The site on this target, a MarR family EPS-associated transcriptional regulator from Burkholderiales, poses a mixed chemical problem. Strand residues F54, L66 and L67 and helix residues F15, M72 and F76 offer greasy surface, which rewards burial. Threaded among them are groups that want polar or charged partners: K50, N52, D19, T69 and H73. A binder has to cover the first kind without stranding the second. MarR proteins are a large family of bacterial DNA-binding regulators.

Target sequence: MHRDETDLQVLRQLFATPDDSQRALAARLGISVGKLNYCLQALIAKGWVKVNNFRHSNNKLAYTYLLTTRGMHAKFSLTRSFIERKEEEFEALQIEIRDLKRELEAAGIGRDSPPFDESIETSTGRFFRNTEEPTSHADDHLSLLGKA

The binder is a 70-residue minibinder that meets this site mainly through its first two helices. Every structure and every outcome below was calculated, and none was tested at the bench.

Starting design, the first parent: MVIMFVHYAGEFASYLLAGDFDRAEFWLNITEEVVNDMAEEAGEDDEEAKRLIREHRRTLADLREIHRRQ

In silico complex, binder last:
């Protein structure tokens, strides 16, 4: 995970559930409590997170890690950057899926495609229309790759 | 900044309604810090937000006293 993604996820969780224990926060992020403390100290050093104490009448001090105003600005900036990266990944995935679907259709389009012929739904329907005319580059490269 | 104010004021309200006045006070103090930070960063005082903080602090004090007598 990118350092920026870890920073963003810690900031998001601290803001969403500020009363969670550090143990609960570490578990949600899938990291050790020790690693979480290291990340928190780095965020404190950046001025994005601060520690606030309160004293309960029945208990000793309780400590809460809170976003500063600067931390909230950082959270927004990191969120924007994260969304941009994920949108790029999503678009690339869509293209890959589309290309793979076209490859399956080409392999499934034999001389005799059975979508109109439902009575021919036999066990052979899956592979009787292996393309005998593959994309010429793929097959040529396959035989060429054989000498590598 | 308005998002921080609303969120932390919500924490105050939740603990106030639950009768946890120590935690309610903690969150009210945090909310007030946000109001002060907004005034310094934006160069704009939010007198409505400051008035609401004072009003909520009076409400908290009143509820503490009522609970103490019970």
């Amino acid at each position: 995970m990118h350092r920026d993604e870890t920073d963003l996820q810690v900031l998001r969780q601290l803001f969403a559930t500020p009363d969670d224990s550090q143990r609960a926060l570490a578990a949600r992020l899938g990291i050790s409590v020790g690693k979480l403390n290291y990340c928190l100290q780095a965020l404190i050093a950046k001025g994005w997170v601060k520690v606030n104490n309160f004293r309960h009448s029945n208990n000793k001090l309780a400590y809460t890690y809170l976003l500063t105003t600067r931390g909230m600005h950082a959270k927004f900036s990191l969120t924007r950057s994260f969304i941009e990266r994920k949108e790029e990944e999503f678009e690339a995935l869509q293209i890959e899926i589309r290309d793979l679907k076209r490859e399956l259709e080409a392999a499934g389009i034999g001389r005799d495609s059975p979508p109109f012929d439902e009575s021919i739904e036999t066990s052979t329907g899956r592979f009787f229309r292996n393309t005998e005319e593959p994309t010429s580059h793929a097959d040529d490269h396959l035989s060429l790759l054989g000498k590598a | 900044m308005v998002i921080m104010f609303v969120h932390y004021a919500g924490e105050f309200a939740s603990y106030l309604l639950a009768g946890d006045f120590d935690r309610a006070e903690f969150w009210l103090n945090i909310t007030e810090e946000v109001v002060n930070d907004m005034a310094e960063e934006a160069g704009e005082d939010d007198e409505e937000a400051k008035r609401l903080i004072r009003e909520h602090r009076r409400t908290l004090a009143d509820l503490r006293e009522i609970h103490r007598r019970q």

## Variant 1: E41K

E41 sits on helix 2 of the binder, where it lay against the target's T69, with H73 close by. The swap replaced its negative charge with a positive one on a longer side chain.

The variant came out behind in the prediction, and the parent stayed. The model did not settle on a position for K41, so contacts cannot explain the result. The reversed charge is the likeliest cause, though that is an inference.

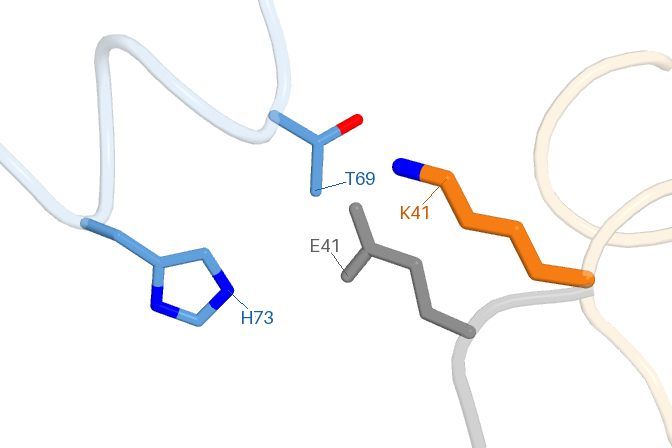
E41K, with the variant laid onto the parent's pose: old side chain gray, new one orange, target residues T69 and H73 blue. These views use one predicted model apiece and draw its polar contacts as dashes; the text follows the consensus of the predictions, so the two can differ.

## Variant 2: I3F

I3, on helix 1 of the binder, was wedged against the target's F15 and F76. The swap kept the position greasy but made it larger and aromatic.

It was predicted to be neutral, so the parent was kept. F3 still met F76 but lost F15. Elsewhere, the binder's Y8 gained a hydrogen bond to the backbone of F15 and a contact with P18, and F26 reached D19. Against that, Y15 lost its hydrogen bond to D19, D22 lost its bond to the backbone of S57, and E11 moved away from D19. These gains and losses may roughly have cancelled.

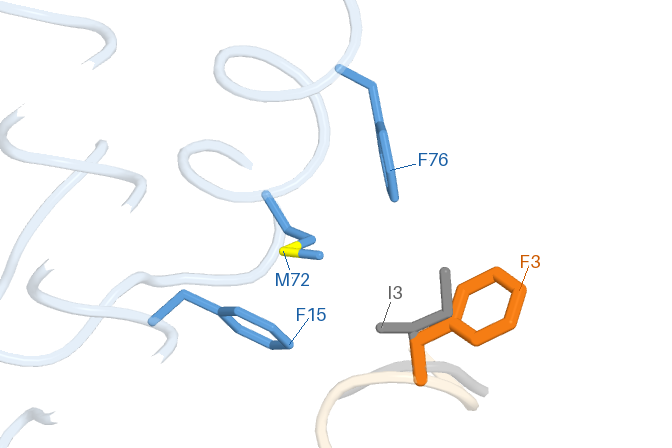
I3F beside target residues F15, M72 and F76.

## Variant 3: M1F, D22F and E33D

Three swaps came together. The binder's M1, in the loop before helix 1, touched the target's T69, M72 and H73. D22, on helix 2, touched H56 and hydrogen-bonded to the backbone of S57. E33, further along helix 2, formed a salt bridge with K50, and its replacement had the same charge on a shorter side chain.

The variant scored below the parent, which was retained. None of the three new side chains had a reliably modelled position, and the swaps were not separated, so the blame cannot be divided. D22F did remove a charged, hydrogen-bonding group, which may have contributed.

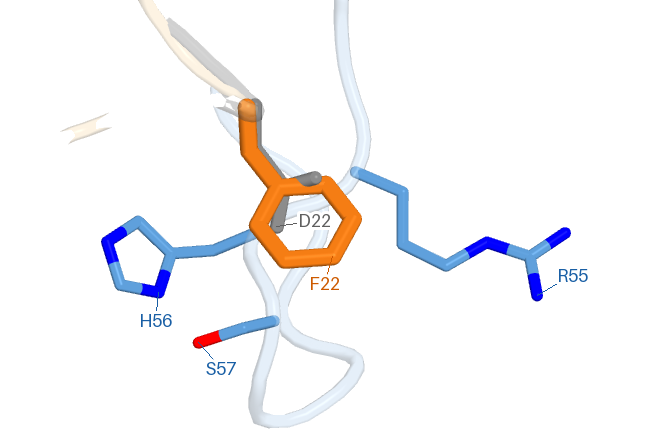
D22F, one of the three swaps, near target residues R55, H56 and S57.

## Variant 4: E11L

E11, on helix 1 of the binder, sat near the target's D19, two negative charges facing each other. The swap put an uncharged, greasy side chain there.

The modelled interface improved, and E11L was carried forward into a new parent. L11 now rested against P18. The gain probably reflects both the end of the repulsion with D19 and the new nonpolar contact.

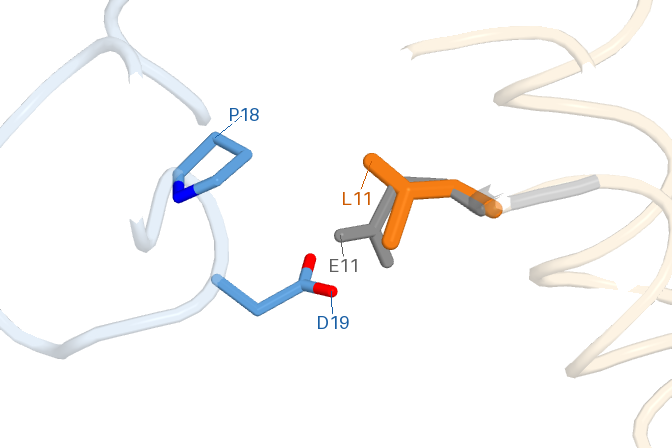
E11L beside target residues P18 and D19.

## Variant 5: I3L, W27V and I30V

This variant also combined three swaps, all from one greasy side chain to another. The binder's I3 touched F15 and F76. On helix 2, W27 spread over P18, D19, T64 and L66, while I30 touched N52 and L66. Two of the swaps made the side chain smaller.

It was a far better predicted binder, and all three swaps joined the parent. The new side chains themselves touched less: V27 and V30 each met only L66, and L3 just grazed F15. But M4 gained L67 and T68, and Y8 gained L66, while D22 lost its contacts with S57. Perhaps the smaller side chains let the helices settle more closely, but this trio alone cannot say which swap mattered.

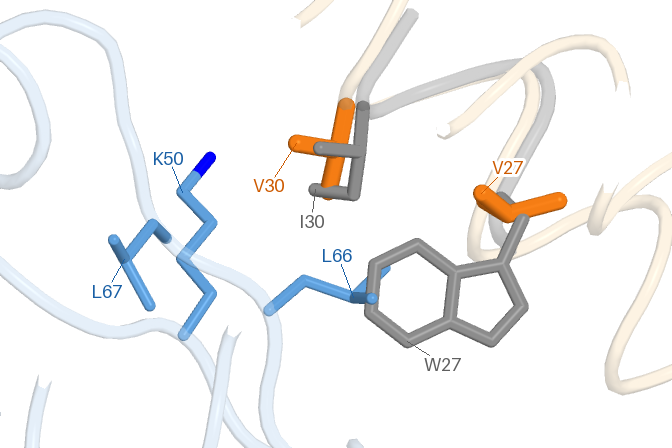
W27V and I30V, with the old binder laid onto the new pose, near target residues K50, L66 and L67.

## Variant 6: V27W

This swap put tryptophan back at position 27 and left the rest of the parent alone, isolating one member of the previous trio. V27 touched only the target's L66.

The modelled interface deteriorated sharply, and valine stayed. W27 regained P18, D19 and T64 and kept L66, and H7 picked up A16. Yet M4 lost L67 and T68, and M1 lost H73. More contact at one position did not make a better interface; the bulk of tryptophan probably disturbed its neighbours. W27V therefore looks important to the earlier gain, while the shares of I3L and I30V remain unknown.

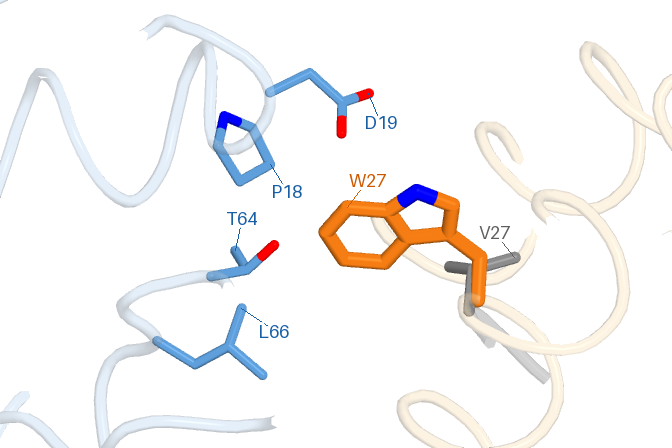
V27W, with the old binder laid onto the new pose, near target residues P18, D19, T64 and L66.

## Variant 7: A9V, S14R and G19E

A9 and S14 lie on helix 1 of the binder and G19 in the loop after it. None had a lasting contact with the target. The swaps added bulk at one position and charge at the other two.

Together they were predicted to be neutral, and the parent was unchanged. The new side chains made no lasting contact either, which fits the result.

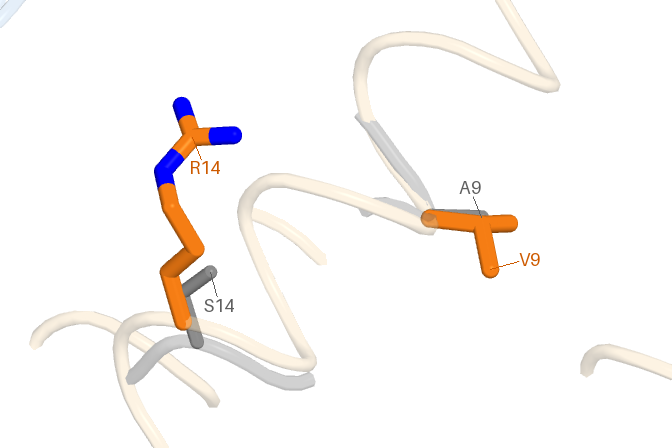
A9V and S14R on the binder, with no target residue close enough to be drawn.

## Variant 8: V34A

V34, on helix 2 of the binder, only grazed the target's T69. The swap trimmed it to a smaller nonpolar side chain.

The prediction barely moved, and V34 was kept. A34 still grazed T69. Nearby, M1 gained T69 while M4 lost L67. With so little contact to begin with, there was probably little to lose.

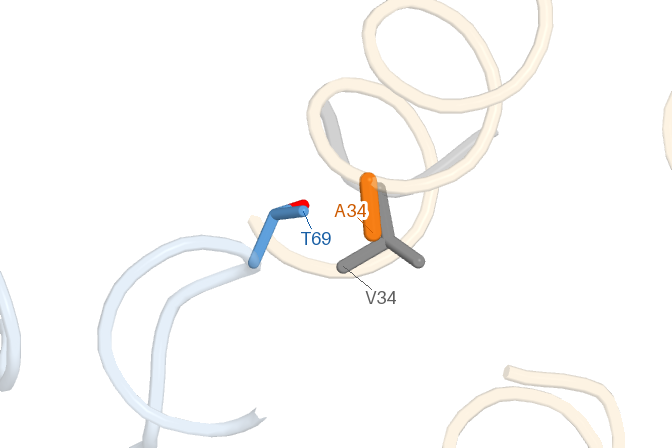
V34A beside target residue T69.

## Variant 9: I53V

I53 is on helix 3 of the binder, away from the target. The swap removed a little greasy bulk.

It scored level with the parent, which stayed. Neither side chain made a lasting contact with the target, so little change was to be expected.

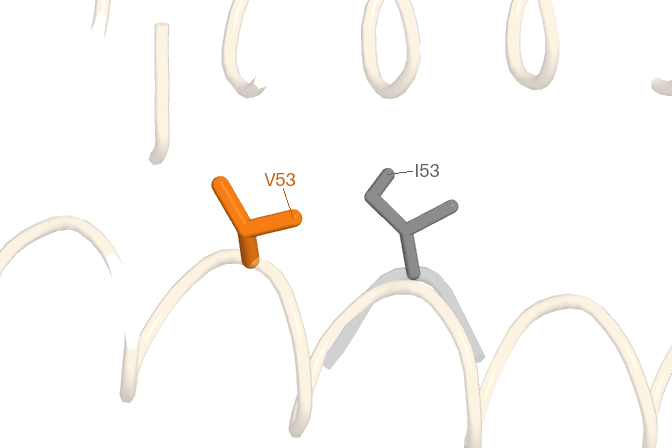
I53V, with the old binder laid onto the new pose and no target residue close enough to be drawn.

## Variant 10: V6R

V6, on helix 1 of the binder, had no lasting contact with the target. The swap exchanged a small nonpolar side chain for a long, positively charged one.

It was predicted to be neutral, and V6 remained. R6 found no steady partner on the target, so its charge apparently had nothing there to help or harm.

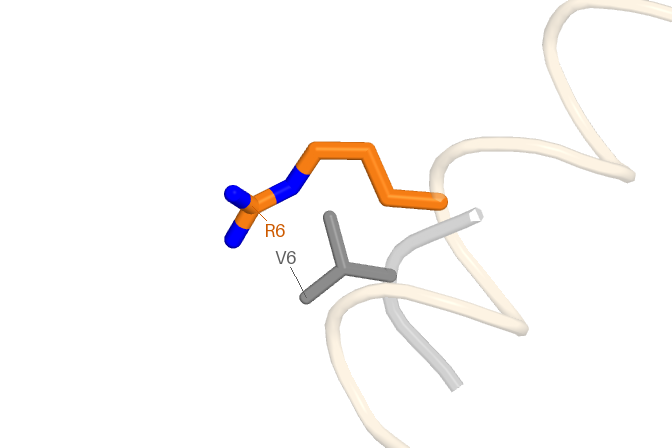
V6R, with the old binder laid onto the new pose and no target residue close enough to be drawn.

## Variant 11: V2R

V2, near the start of helix 1, likewise lacked a lasting contact with the target. The swap again brought in a long, positive side chain.

No real difference from the parent appeared in the prediction, and V2 was kept. R2 made no steady contact either, consistent with a position outside the interface.

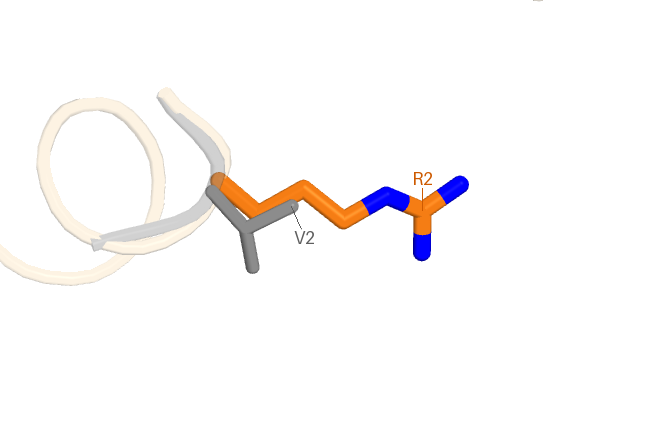
V2R on the binder, with no target residue close enough to be drawn.

## Variant 12: H7W

H7, on helix 1 of the binder, lay against the target's F15, and its side chain hydrogen-bonded to the backbone of that residue. The swap offered a larger aromatic ring that can also form a hydrogen bond.

The variant was a much poorer predicted binder, and H7 stayed. W7 kept both the bond and the contact with F15, and even added A16. The listed contacts therefore do not explain the drop; the extra size may simply fit badly.

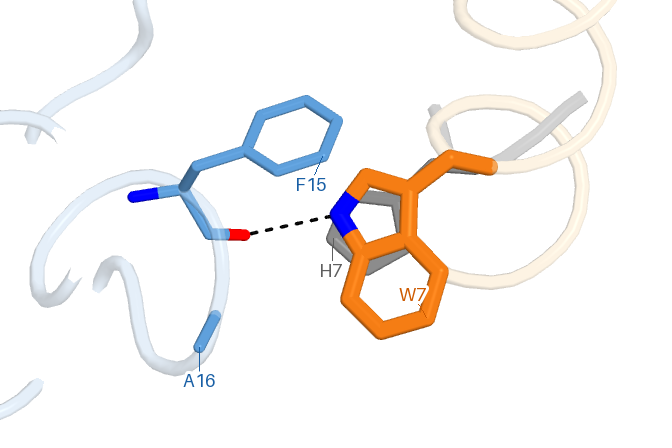
H7W beside target residues F15 and A16.

## Variant 13: L17R

L17, near the end of helix 1 of the binder, had no lasting contact with the target. The swap replaced a greasy side chain with a charged one.

It came out about even with the parent, which was kept. R17 also stayed clear of the target, so the interface probably did not sense the change.

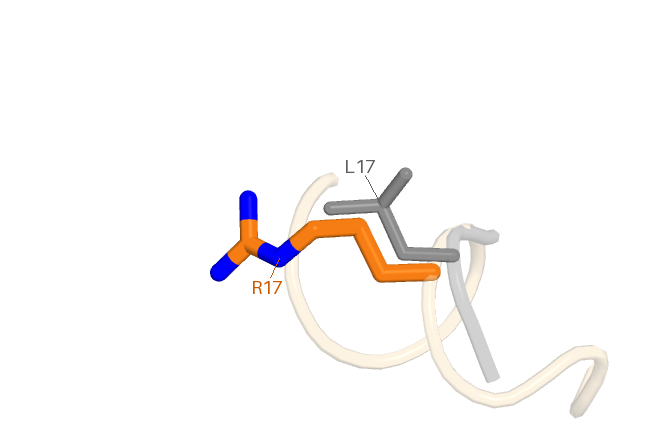
L17R on the binder, with no target residue close enough to be drawn.

## Variant 14: H7V, L11Q and A13R

Three swaps came together on helix 1. H7 hydrogen-bonded to the backbone of the target's F15 and lay against it, L11 touched P18, and A13 had no lasting contact.

The variant scored below the parent, which remained in place. V7 still touched F15 but had lost the hydrogen bond. Q11 kept P18, and R13 touched nothing steadily. M1 and M4 gained T69, and L3 gained F15, without rescuing the prediction. The missing bond is a plausible cause, but the trio does not isolate it.

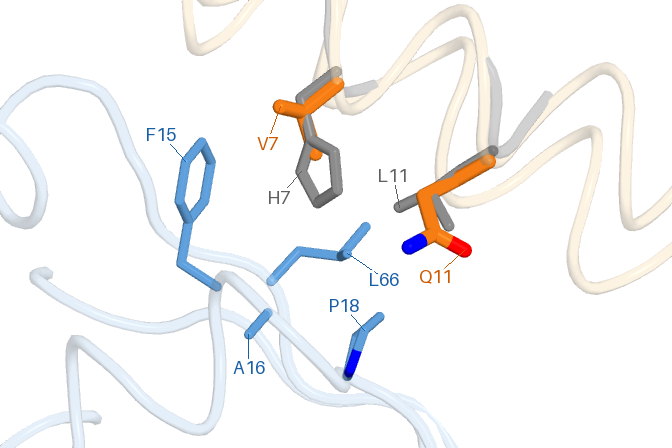
H7V and L11Q near target residues F15, A16, P18 and L66.

## Variant 15: F26H

F26, on helix 2 of the binder, was surrounded by the target's K50, V51, N52, F54, T64 and L66. The swap kept an aromatic ring but made it smaller and polar.

The swap was predicted to be strongly deleterious, and F26 was retained. H26 had no dependable position in the model, so its contacts cannot be compared. A polar ring is probably a poor substitute in so greasy a setting.

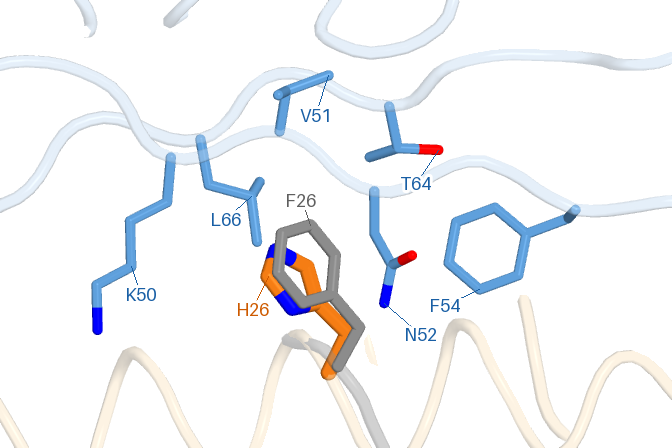
F26H, with the variant laid onto the parent's pose, near target residues K50, V51, N52, F54, T64 and L66.

## Variant 16: H7F

This swap returned to H7, with its contact and side-chain hydrogen bond to F15 of the target. Phenylalanine is aromatic too, but it cannot form that bond.

The modelled interface deteriorated badly, and H7 was kept. F7 lost F15 altogether and touched F76 instead. Losing the polar group probably accounts for at least part of the drop.

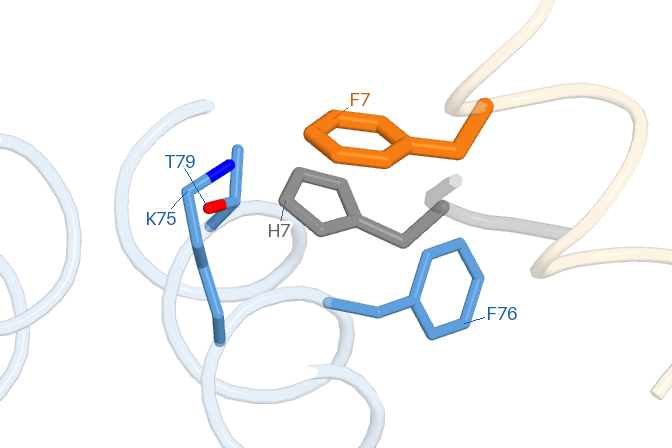
H7F, with the old binder laid onto the new pose, near target residues K75, F76 and T79.

## The best design

The overall best was the parent that emerged from variant 5. It carries E11L, I3L, W27V and I30V, and is predicted to bind far better than the starting design.

Final design: MVLMFVHYAGLFASYLLAGDFDRAEFVLNVTEEVVNDMAEEAGEDDEEAKRLIREHRRTLADLREIHRRQ

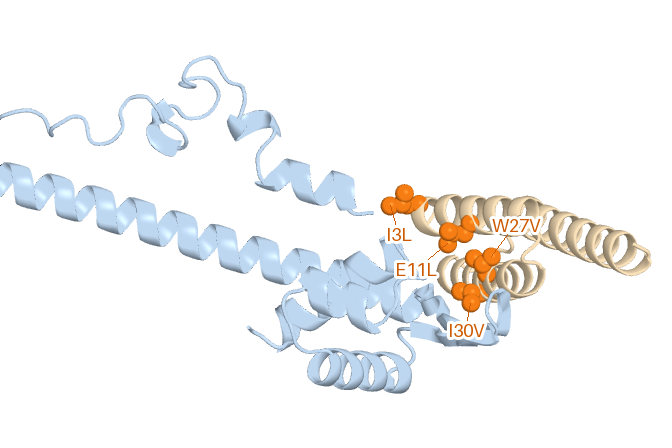
The whole final complex, target pale blue and binder pale orange, with the side chains that differ from the start as orange spheres.

## What this target wants from a binder

The predictions favor a large, greasy aromatic at position 26, in the pocket formed by K50, V51, N52, F54, T64 and L66; histidine there was strongly disfavored. Beside it, position 27 favors a small nonpolar side chain against L66, and tryptophan is best avoided even though it touches more. Valine at 30 and leucine at 3 belong to the best design, but their separate value is unproven.

Position 7 favors histidine, which bonds to the backbone of F15. Tryptophan and phenylalanine both fared far worse, so neither the bond alone nor an aromatic ring alone seems to be enough. Position 11 favors a nonpolar side chain against P18 and no negative charge near D19.

Charges should complement the target. In the final model, R23 forms a salt bridge with D19 and E33 with K50, Y15 hydrogen-bonds to D19, and D37 to T69. These look worth keeping, though R23, Y15 and D37 were never varied and E33 was changed only within a group. E41 bonds to H73, and a positive charge at that position was disfavored.

Positions 2, 6, 17 and 53 tolerated their single swaps, as did 9, 14 and 19 together. They are places to adjust other properties of the binder, not to seek affinity.